# Nanobody design against a Chloroflexota polyhydroxyalkanoic acid system protein

Target sequence: MLPKGNMQITRQHNRNKQQAKVWVDEKLVEMLAQFGDSVSDASHRWQGDTLEFAFRAGGLVSFRGTLAVSDSELRLELPFPFLAKGFEPRAADEVNKWLDENL

Starting nanobody, numbered sequentially rather than by an antibody scheme: QVQLVESGGGSVQAGGSLRLSCAASGVASRIIRTGWFRQAPGKQREFVAAINPEFETTYYADSVKGRFTITRDNAKNTMYLQMDSLKPEDTAVYYCNALVERKDDEEYYYWGQGTQVTVSS

Computed backbone of the complex, before any changes:
Amino acid sequence: MLPKGNMQITRQHNRNKQQAKVWVDEKLVEMLAQFGDSVSDASHRWQGDTLEFAFRAGGLVSFRGTLAVSDSELRLELPFPFLAKGFEPRAADEVNKWLDENL
Amino acid sequence: QVQLVESGGGSVQAGGSLRLSCAASGVASRIIRTGWFRQAPGKQREFVAAINPEFETTYYADSVKGRFTITRDNAKNTMYLQMDSLKPEDTAVYYCNALVERKDDEEYYYWGQGTQVTVSS
Repeated sequence: MLPKGNMQITRQHNRNKQQAKVWVDEKLVEMLAQFGDSVSDASHRWQGDTLEFAFRAGGLVSFRGTLAVSDSELRLELPFPFLAKGFEPRAADEVNKWLDENL
Repeated sequence: QVQLVESGGGSVQAGGSLRLSCAASGVASRIIRTGWFRQAPGKQREFVAAINPEFETTYYADSVKGRFTITRDNAKNTMYLQMDSLKPEDTAVYYCNALVERKDDEEYYYWGQGTQVTVSS
């Protein structure tokens, strides 16, 4: 059973695993410019081929998630806190749209 | 405790060069990545260049490729941005930013206070 409000997105990529990790790393830097004023306490850490990340949106709502990188797929998991559960479908749509345009 | 301070900004004519420095101070900590960003008045902050030693990669915004070079001096905990062939659209406040691994953590971003670069036509 998938938990309601736990955003899970899996997308295929056309790179090898190392190239995909570099691509993710580059996109994190680019997003820092775009969203750096809208989030706080941003952090990330690679644990092998999984990126663990965290941030606080609007100074209020904390998120903690993972992005696993394999030879063929990116798998994003982002649990939504109770206070933000209503926004999960919109966030999932925006993430998928962004991946359609950039991946 | 970790502080980033930019220097090297100033005014130059179009076609000129500047070299920005970003010095990090504080407890000896491992810098995971570092970069430069800029913001012109009334515009959104934009990425300029970054270096990630862990992946042995450098990244540049398309608008600066071939003109700007980011380098790092590990011994001095200092990052540099060499800016050549400057254009008036490069006019902005330039900020350095670093993701610094503290003793138990990998994950504090620090921003400098900015240095002004002005390019006259």

Every structure and binding outcome here is predicted, and none has been measured.

## Step 1

Should R102→G/E106→R be avoided? No, predicted binding improves, and this variant becomes the template, the best design so far.

Neither of these binder CDR3 positions starts with a steady contact, and G102 makes none. R106 hydrogen-bonds to target S43 and lies along strand residues S43, H44 and R45, despite sharing R45's charge. The pose shifts, and binder R33 trades its salt bridge with target D25 for a hydrogen bond to the E26 backbone. R106 plausibly helps, but the paired mutations share the credit.

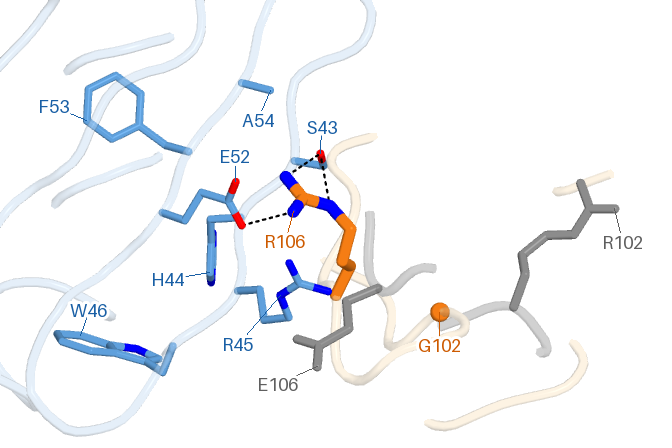
R102→G/E106→R, with old side chains gray, new ones orange and target residues, including S43, H44 and R45, blue. In every panel, a dashed line is a polar contact in that particular model; a bond that most other predictions lack is treated as absent in the text.

## Step 2

Quick check on L99→F: predicted gain, loss or wash? A large loss.

In CDR3, L99 rests against target H44. Phenylalanine also reaches L28, V29 and L32 on the target helix, but binder R33 loses its bond to E26, and binder F37 and F47 lose contact with E30. The ring may be too bulky to let its neighbors settle.

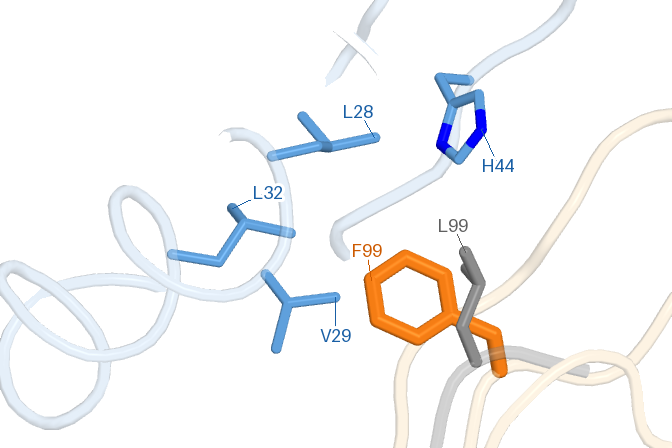
L99→F beside target L28, V29, L32 and H44.

## Step 3

Would you expect R106→N to bind more tightly or more loosely than the template? Far more loosely, by prediction.

No reliable pose emerges. Asparagine can hydrogen-bond, but it is uncharged and probably too short to span target S43 through R45 as arginine does.

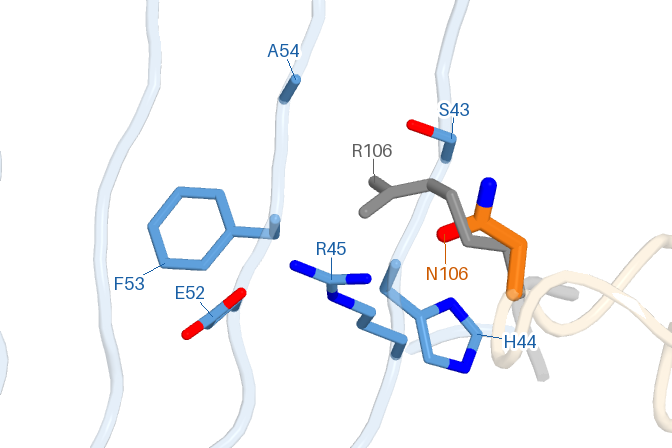
R106→N near target S43, H44, R45 and E52.

## Step 4

Before D104→S goes on an order sheet, is it expected to hurt binding? Yes, severely.

This CDR3 aspartate only grazes target R45, yet serine leaves the binder's placement uncertain. So faint a contact does not explain the result; the aspartate may shape the loop or offset nearby positive charge.

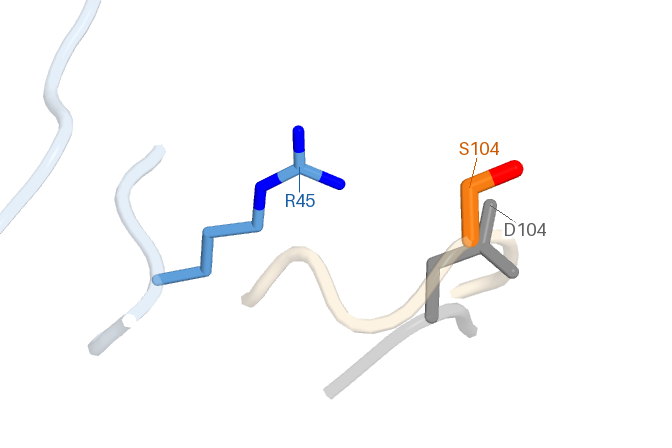
D104→S near target R45.

## Step 5

Up, down or flat: how does N97→K/L99→F affect predicted binding? Sharply down.

In the template, CDR3 residue N97 brushes target V29 and L99 contacts H44. The variant has no dependable pose. Lysine may sit poorly beside hydrophobic V29, but F99 is already costly alone, so lysine's share is unclear.

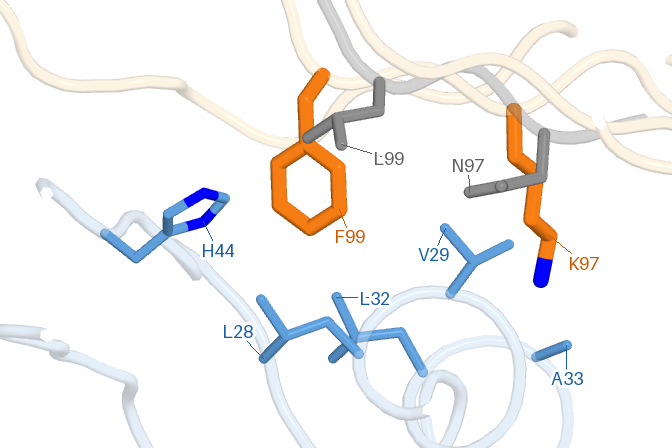
N97→K/L99→F near target L28, V29, L32, A33 and H44.

## Step 6

Is R106→G one to avoid? Yes, predicted binding drops steeply.

Glycine removes the side chain that bonds to target S43 and covers H44 and R45, and no convincing complex forms. Together with the asparagine result, this suggests that arginine anchors the loop.

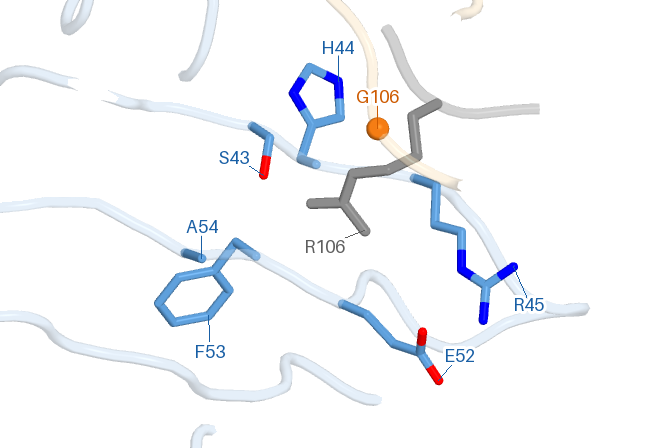
R106→G near target S43, H44, R45 and E52.

## Step 7

Is Y59→L/Y109→G a predicted gain, loss or wash? A heavy loss.

Y59, in CDR2, hardly meets target E26. Y109, in CDR3, links the target's helix and strand: it packs against L28, V29, L32, A42 and H44, hydrogen-bonds to H44, and pairs backbones with A42. The variant's pose is unresolved. Losing the Y109 ring is the likelier cause, though this pair cannot prove it.

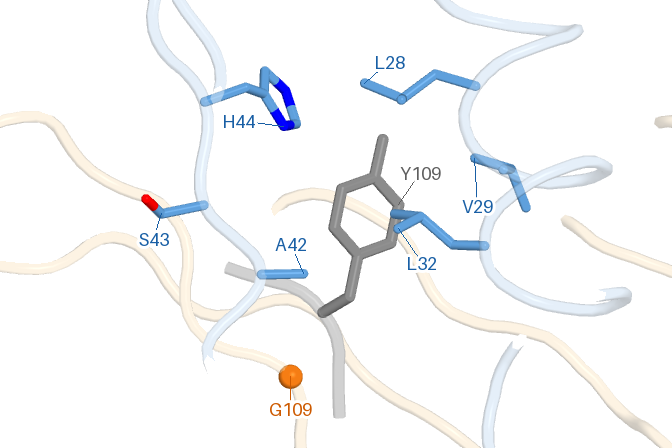
Y109→G near target L28, V29, L32, A42 and H44.

## Step 8

Does E107→H make the modelled binding tighter or looser? Tighter, and the template now carries it.

In CDR3, E107 pairs backbones with target H44, makes another hydrogen bond to it and packs against it. Histidine keeps only the backbone pairing, while binder D105 stops packing against target R45. These contacts do not explain the improvement, although removing a negative charge might suit a target face bearing several acidic residues.

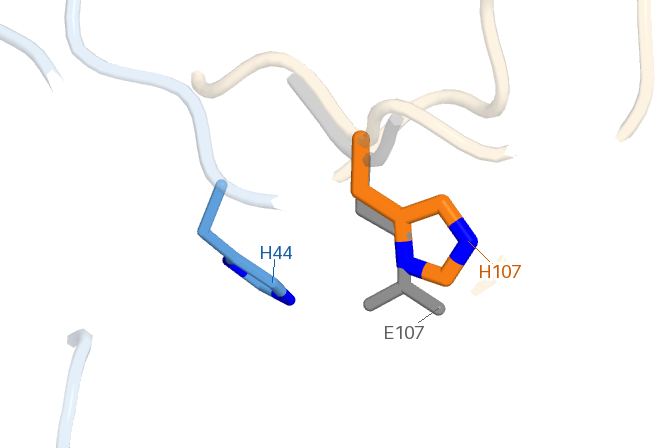
E107→H beside target H44.

## Step 9

Before ordering D104→S/R106→G, should we expect binding to suffer? Yes, greatly.

In the current template, R106 adds a salt bridge with target E52 to its strand contacts, despite lying near positive R45 and R64. Glycine forfeits that bridge, while serine replaces the aspartate skimming target R45. As with each mutation alone earlier, no trustworthy pose results.

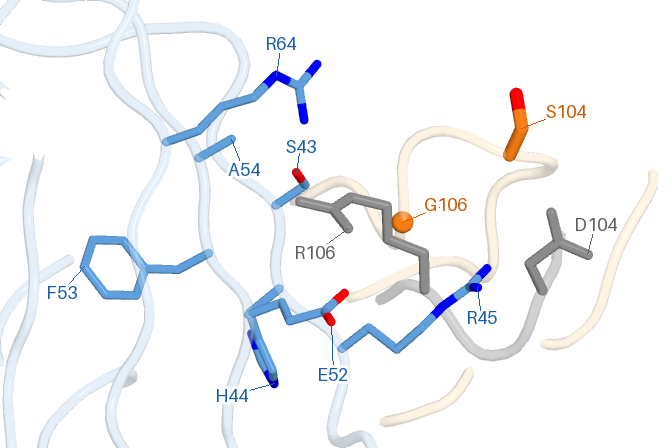
D104→S/R106→G near target S43, H44, R45, E52 and R64.

## Step 10

Does D105→G send predicted binding up, down or nowhere? Down.

D105, in CDR3, lightly touches target H44 and R45; glycine grazes only R45. Binder D104 and R106 gain hydrogen bonds to target R45 and S43, respectively, but the binder's own R45, in the framework, loses its salt bridge with target D37. A more flexible loop may be changing how the whole nanobody sits.

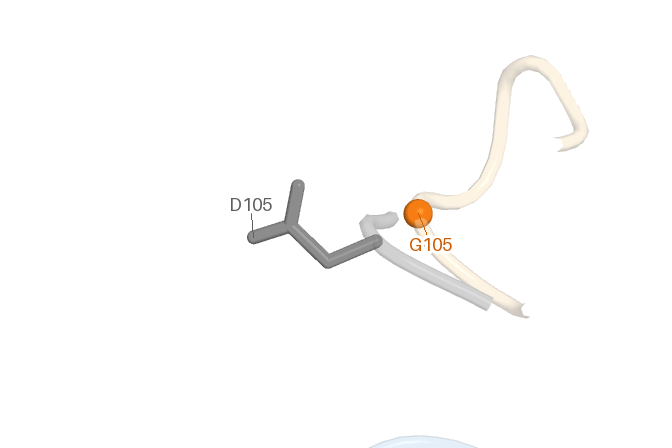
D105→G, with no target residue close enough to draw.

## Step 11

Should we steer clear of D104→A/R106→G? Yes, predicted binding falls a long way.

Alanine removes the negative charge near target R45, and glycine removes the side chain bonding to target S43 and E52. The binder finds no clear position. Since G106 does this alone, little can be concluded about alanine.

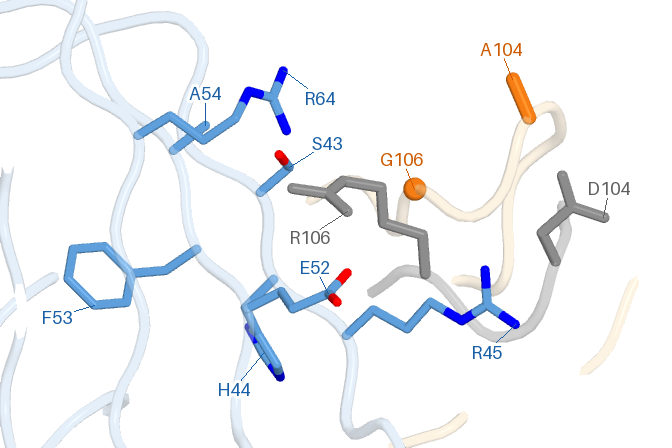
D104→A/R106→G near target S43, H44, R45, E52 and R64.

## Step 12

A quick call on R106→Q/Y109→M: predicted gain, loss or wash? A major loss.

Glutamine cannot form arginine's salt bridge with target E52. Methionine is hydrophobic, but lacks the ring and hydroxyl that tyrosine presents to target V29, L32 and H44. No credible pose remains, and either mutation could be responsible.

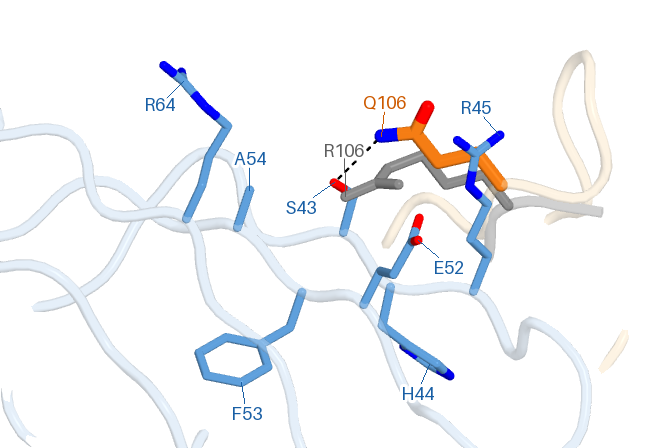
R106→Q near target S43, H44, R45, E52 and R64.

## Step 13

Could you say whether Y108→T/Y109→L should bind more tightly or more loosely? The prediction is much more loosely.

In CDR3, Y108 lies against target S43, while Y109 spans V29, L32 and A42 through H44. With both rings replaced, the complex cannot be placed with confidence. Smaller side chains probably cover this surface poorly, though their effects are not separated.

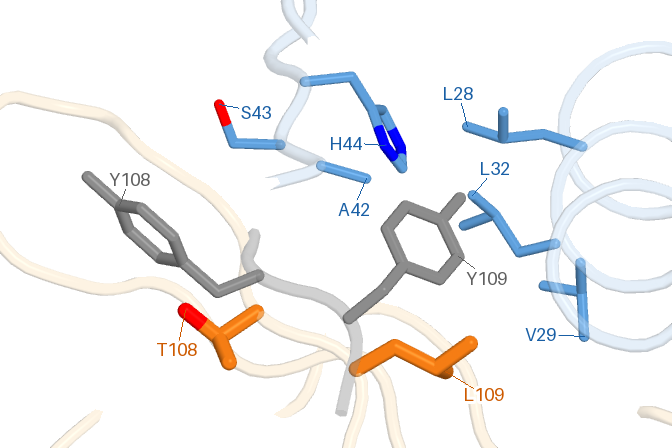
Y108→T/Y109→L near target V29, L32, A42, S43 and H44.

## Step 14

Before T34→Q is ordered, is it predicted to hurt binding? No, it is essentially neutral, and the template stays as it is.

Neither threonine nor glutamine at this CDR1 position keeps a steady target contact, which fits the lack of effect.

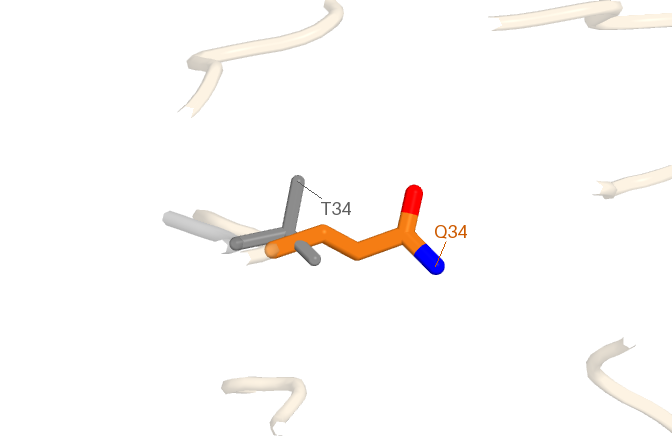
T34→Q, with no target residue within drawing range.

## Step 15

Up, down or flat for predicted binding with L99→F/D104→L? Far down.

F99 adds target V29 to leucine's H44 contact, and L104 grazes target R45 as aspartate did. However, binder F37 loses V29 and E30, and binder R33 loses its bond to E26. This echoes step 2 and suggests crowding by the ring, leaving the role of L104 open.

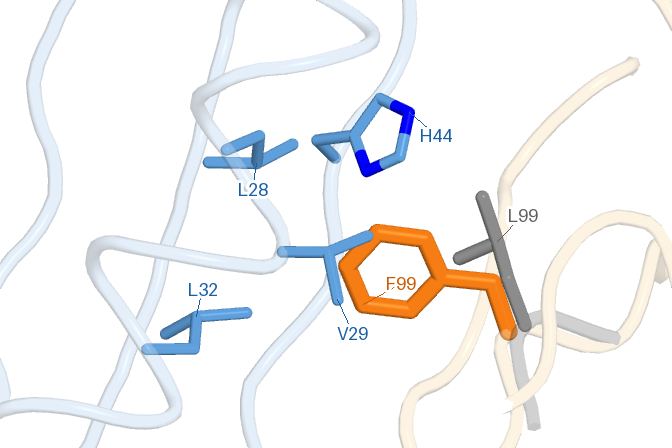
L99→F beside target L28, V29, L32 and H44.

## Step 16

Is P53→L/D105→G best avoided? Yes, predicted binding drops substantially.

CDR2 position 53 has no steady contact before or after, and G105 keeps only a light touch on target R45. Binder R33, N52 and F55 gain contacts with target V29, D25 and K21, respectively. But binder R106 stops packing on target H44 and R45, and the framework salt bridge to target D37 breaks again. The drop exceeds that of G105 alone, so losing the rigid proline probably adds harm.

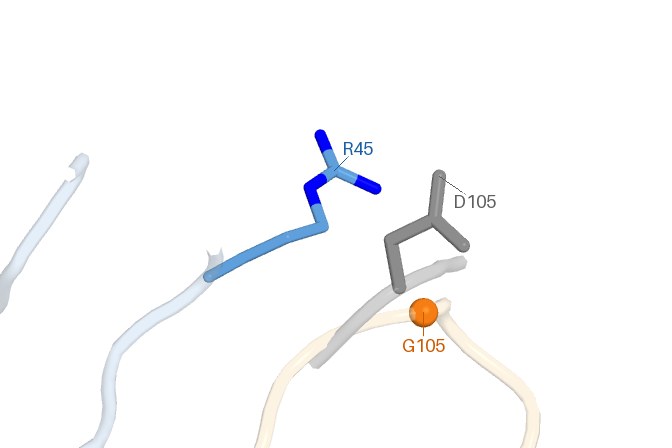
D105→G near target R45, with the old binder laid onto the new pose.

## Step 17

Gain, loss or wash in the prediction for N97→T? A large loss.

Asparagine's faint contact with target V29 disappears, and binder framework residue W111 also loses V29. These small changes hardly account for the drop; N97 may help organize the base of CDR3.

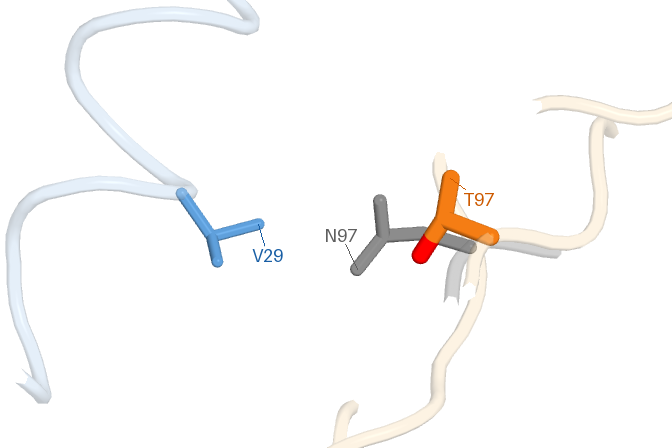
N97→T near target V29.

## Step 18

Would T34→Q/L99→I be expected to bind more tightly or more loosely? More tightly, and both mutations enter the template.

Binder Q34 again makes no steady contact. Position 99 switches from target H44 to V29, and binder R45 gains packing against target G36. Isoleucine may fit against the valine without phenylalanine's crowding. Since T34→Q alone is neutral, I99 probably drives the gain, though the two could cooperate.

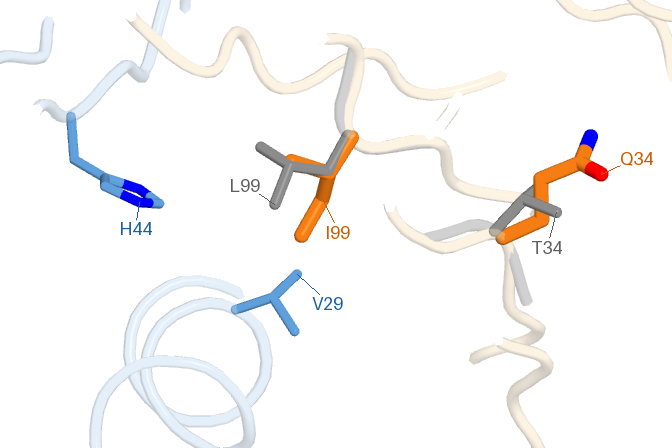
T34→Q/L99→I with target V29 and H44.

## What the predictions favor

The best design carries T34→Q/L99→I/R102→G/E106→R/E107→H. It has a confidently modelled interface and is predicted to bind far better than the start.

Final sequence: QVQLVESGGGSVQAGGSLRLSCAASGVASRIIRQGWFRQAPGKQREFVAAINPEFETTYYADSVKGRFTITRDNAKNTMYLQMDSLKPEDTAVYYCNAIVEGKDDRHYYYWGQGTQVTVSS

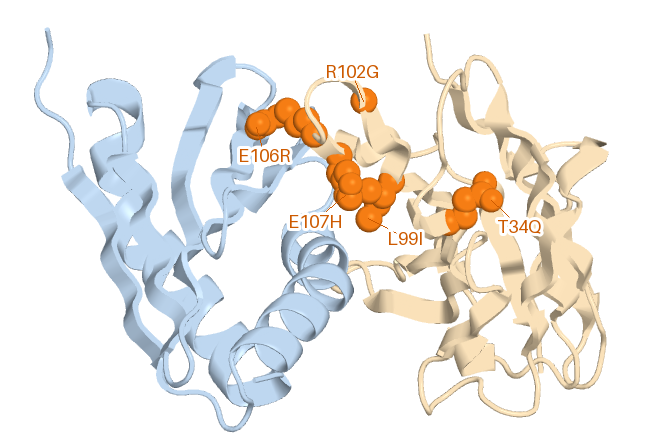
The final complex, with the target pale blue, the binder pale orange and changed side chains as orange spheres.

Along the target strand, the predictions favor a long, positive arginine at binder position 106, reaching S43 and E52. They also favor histidine at 107, pairing backbones with H44. Binder Y108 covers S43 and Y109 bridges strand and helix; both are worth keeping, although neither is mutated alone.

The target helix around V29 and A33 takes hydrophobic side chains from binder F37, I99 and W111. Around that patch, positive binder residues meet acidic partners: R33 pairs with target E30, and R45 with target D37.

The predictions argue against a bulky ring at binder position 99, short neutral residues at 106, and the tested replacements of N97, D104 and D105, even though those three scarcely touch the target.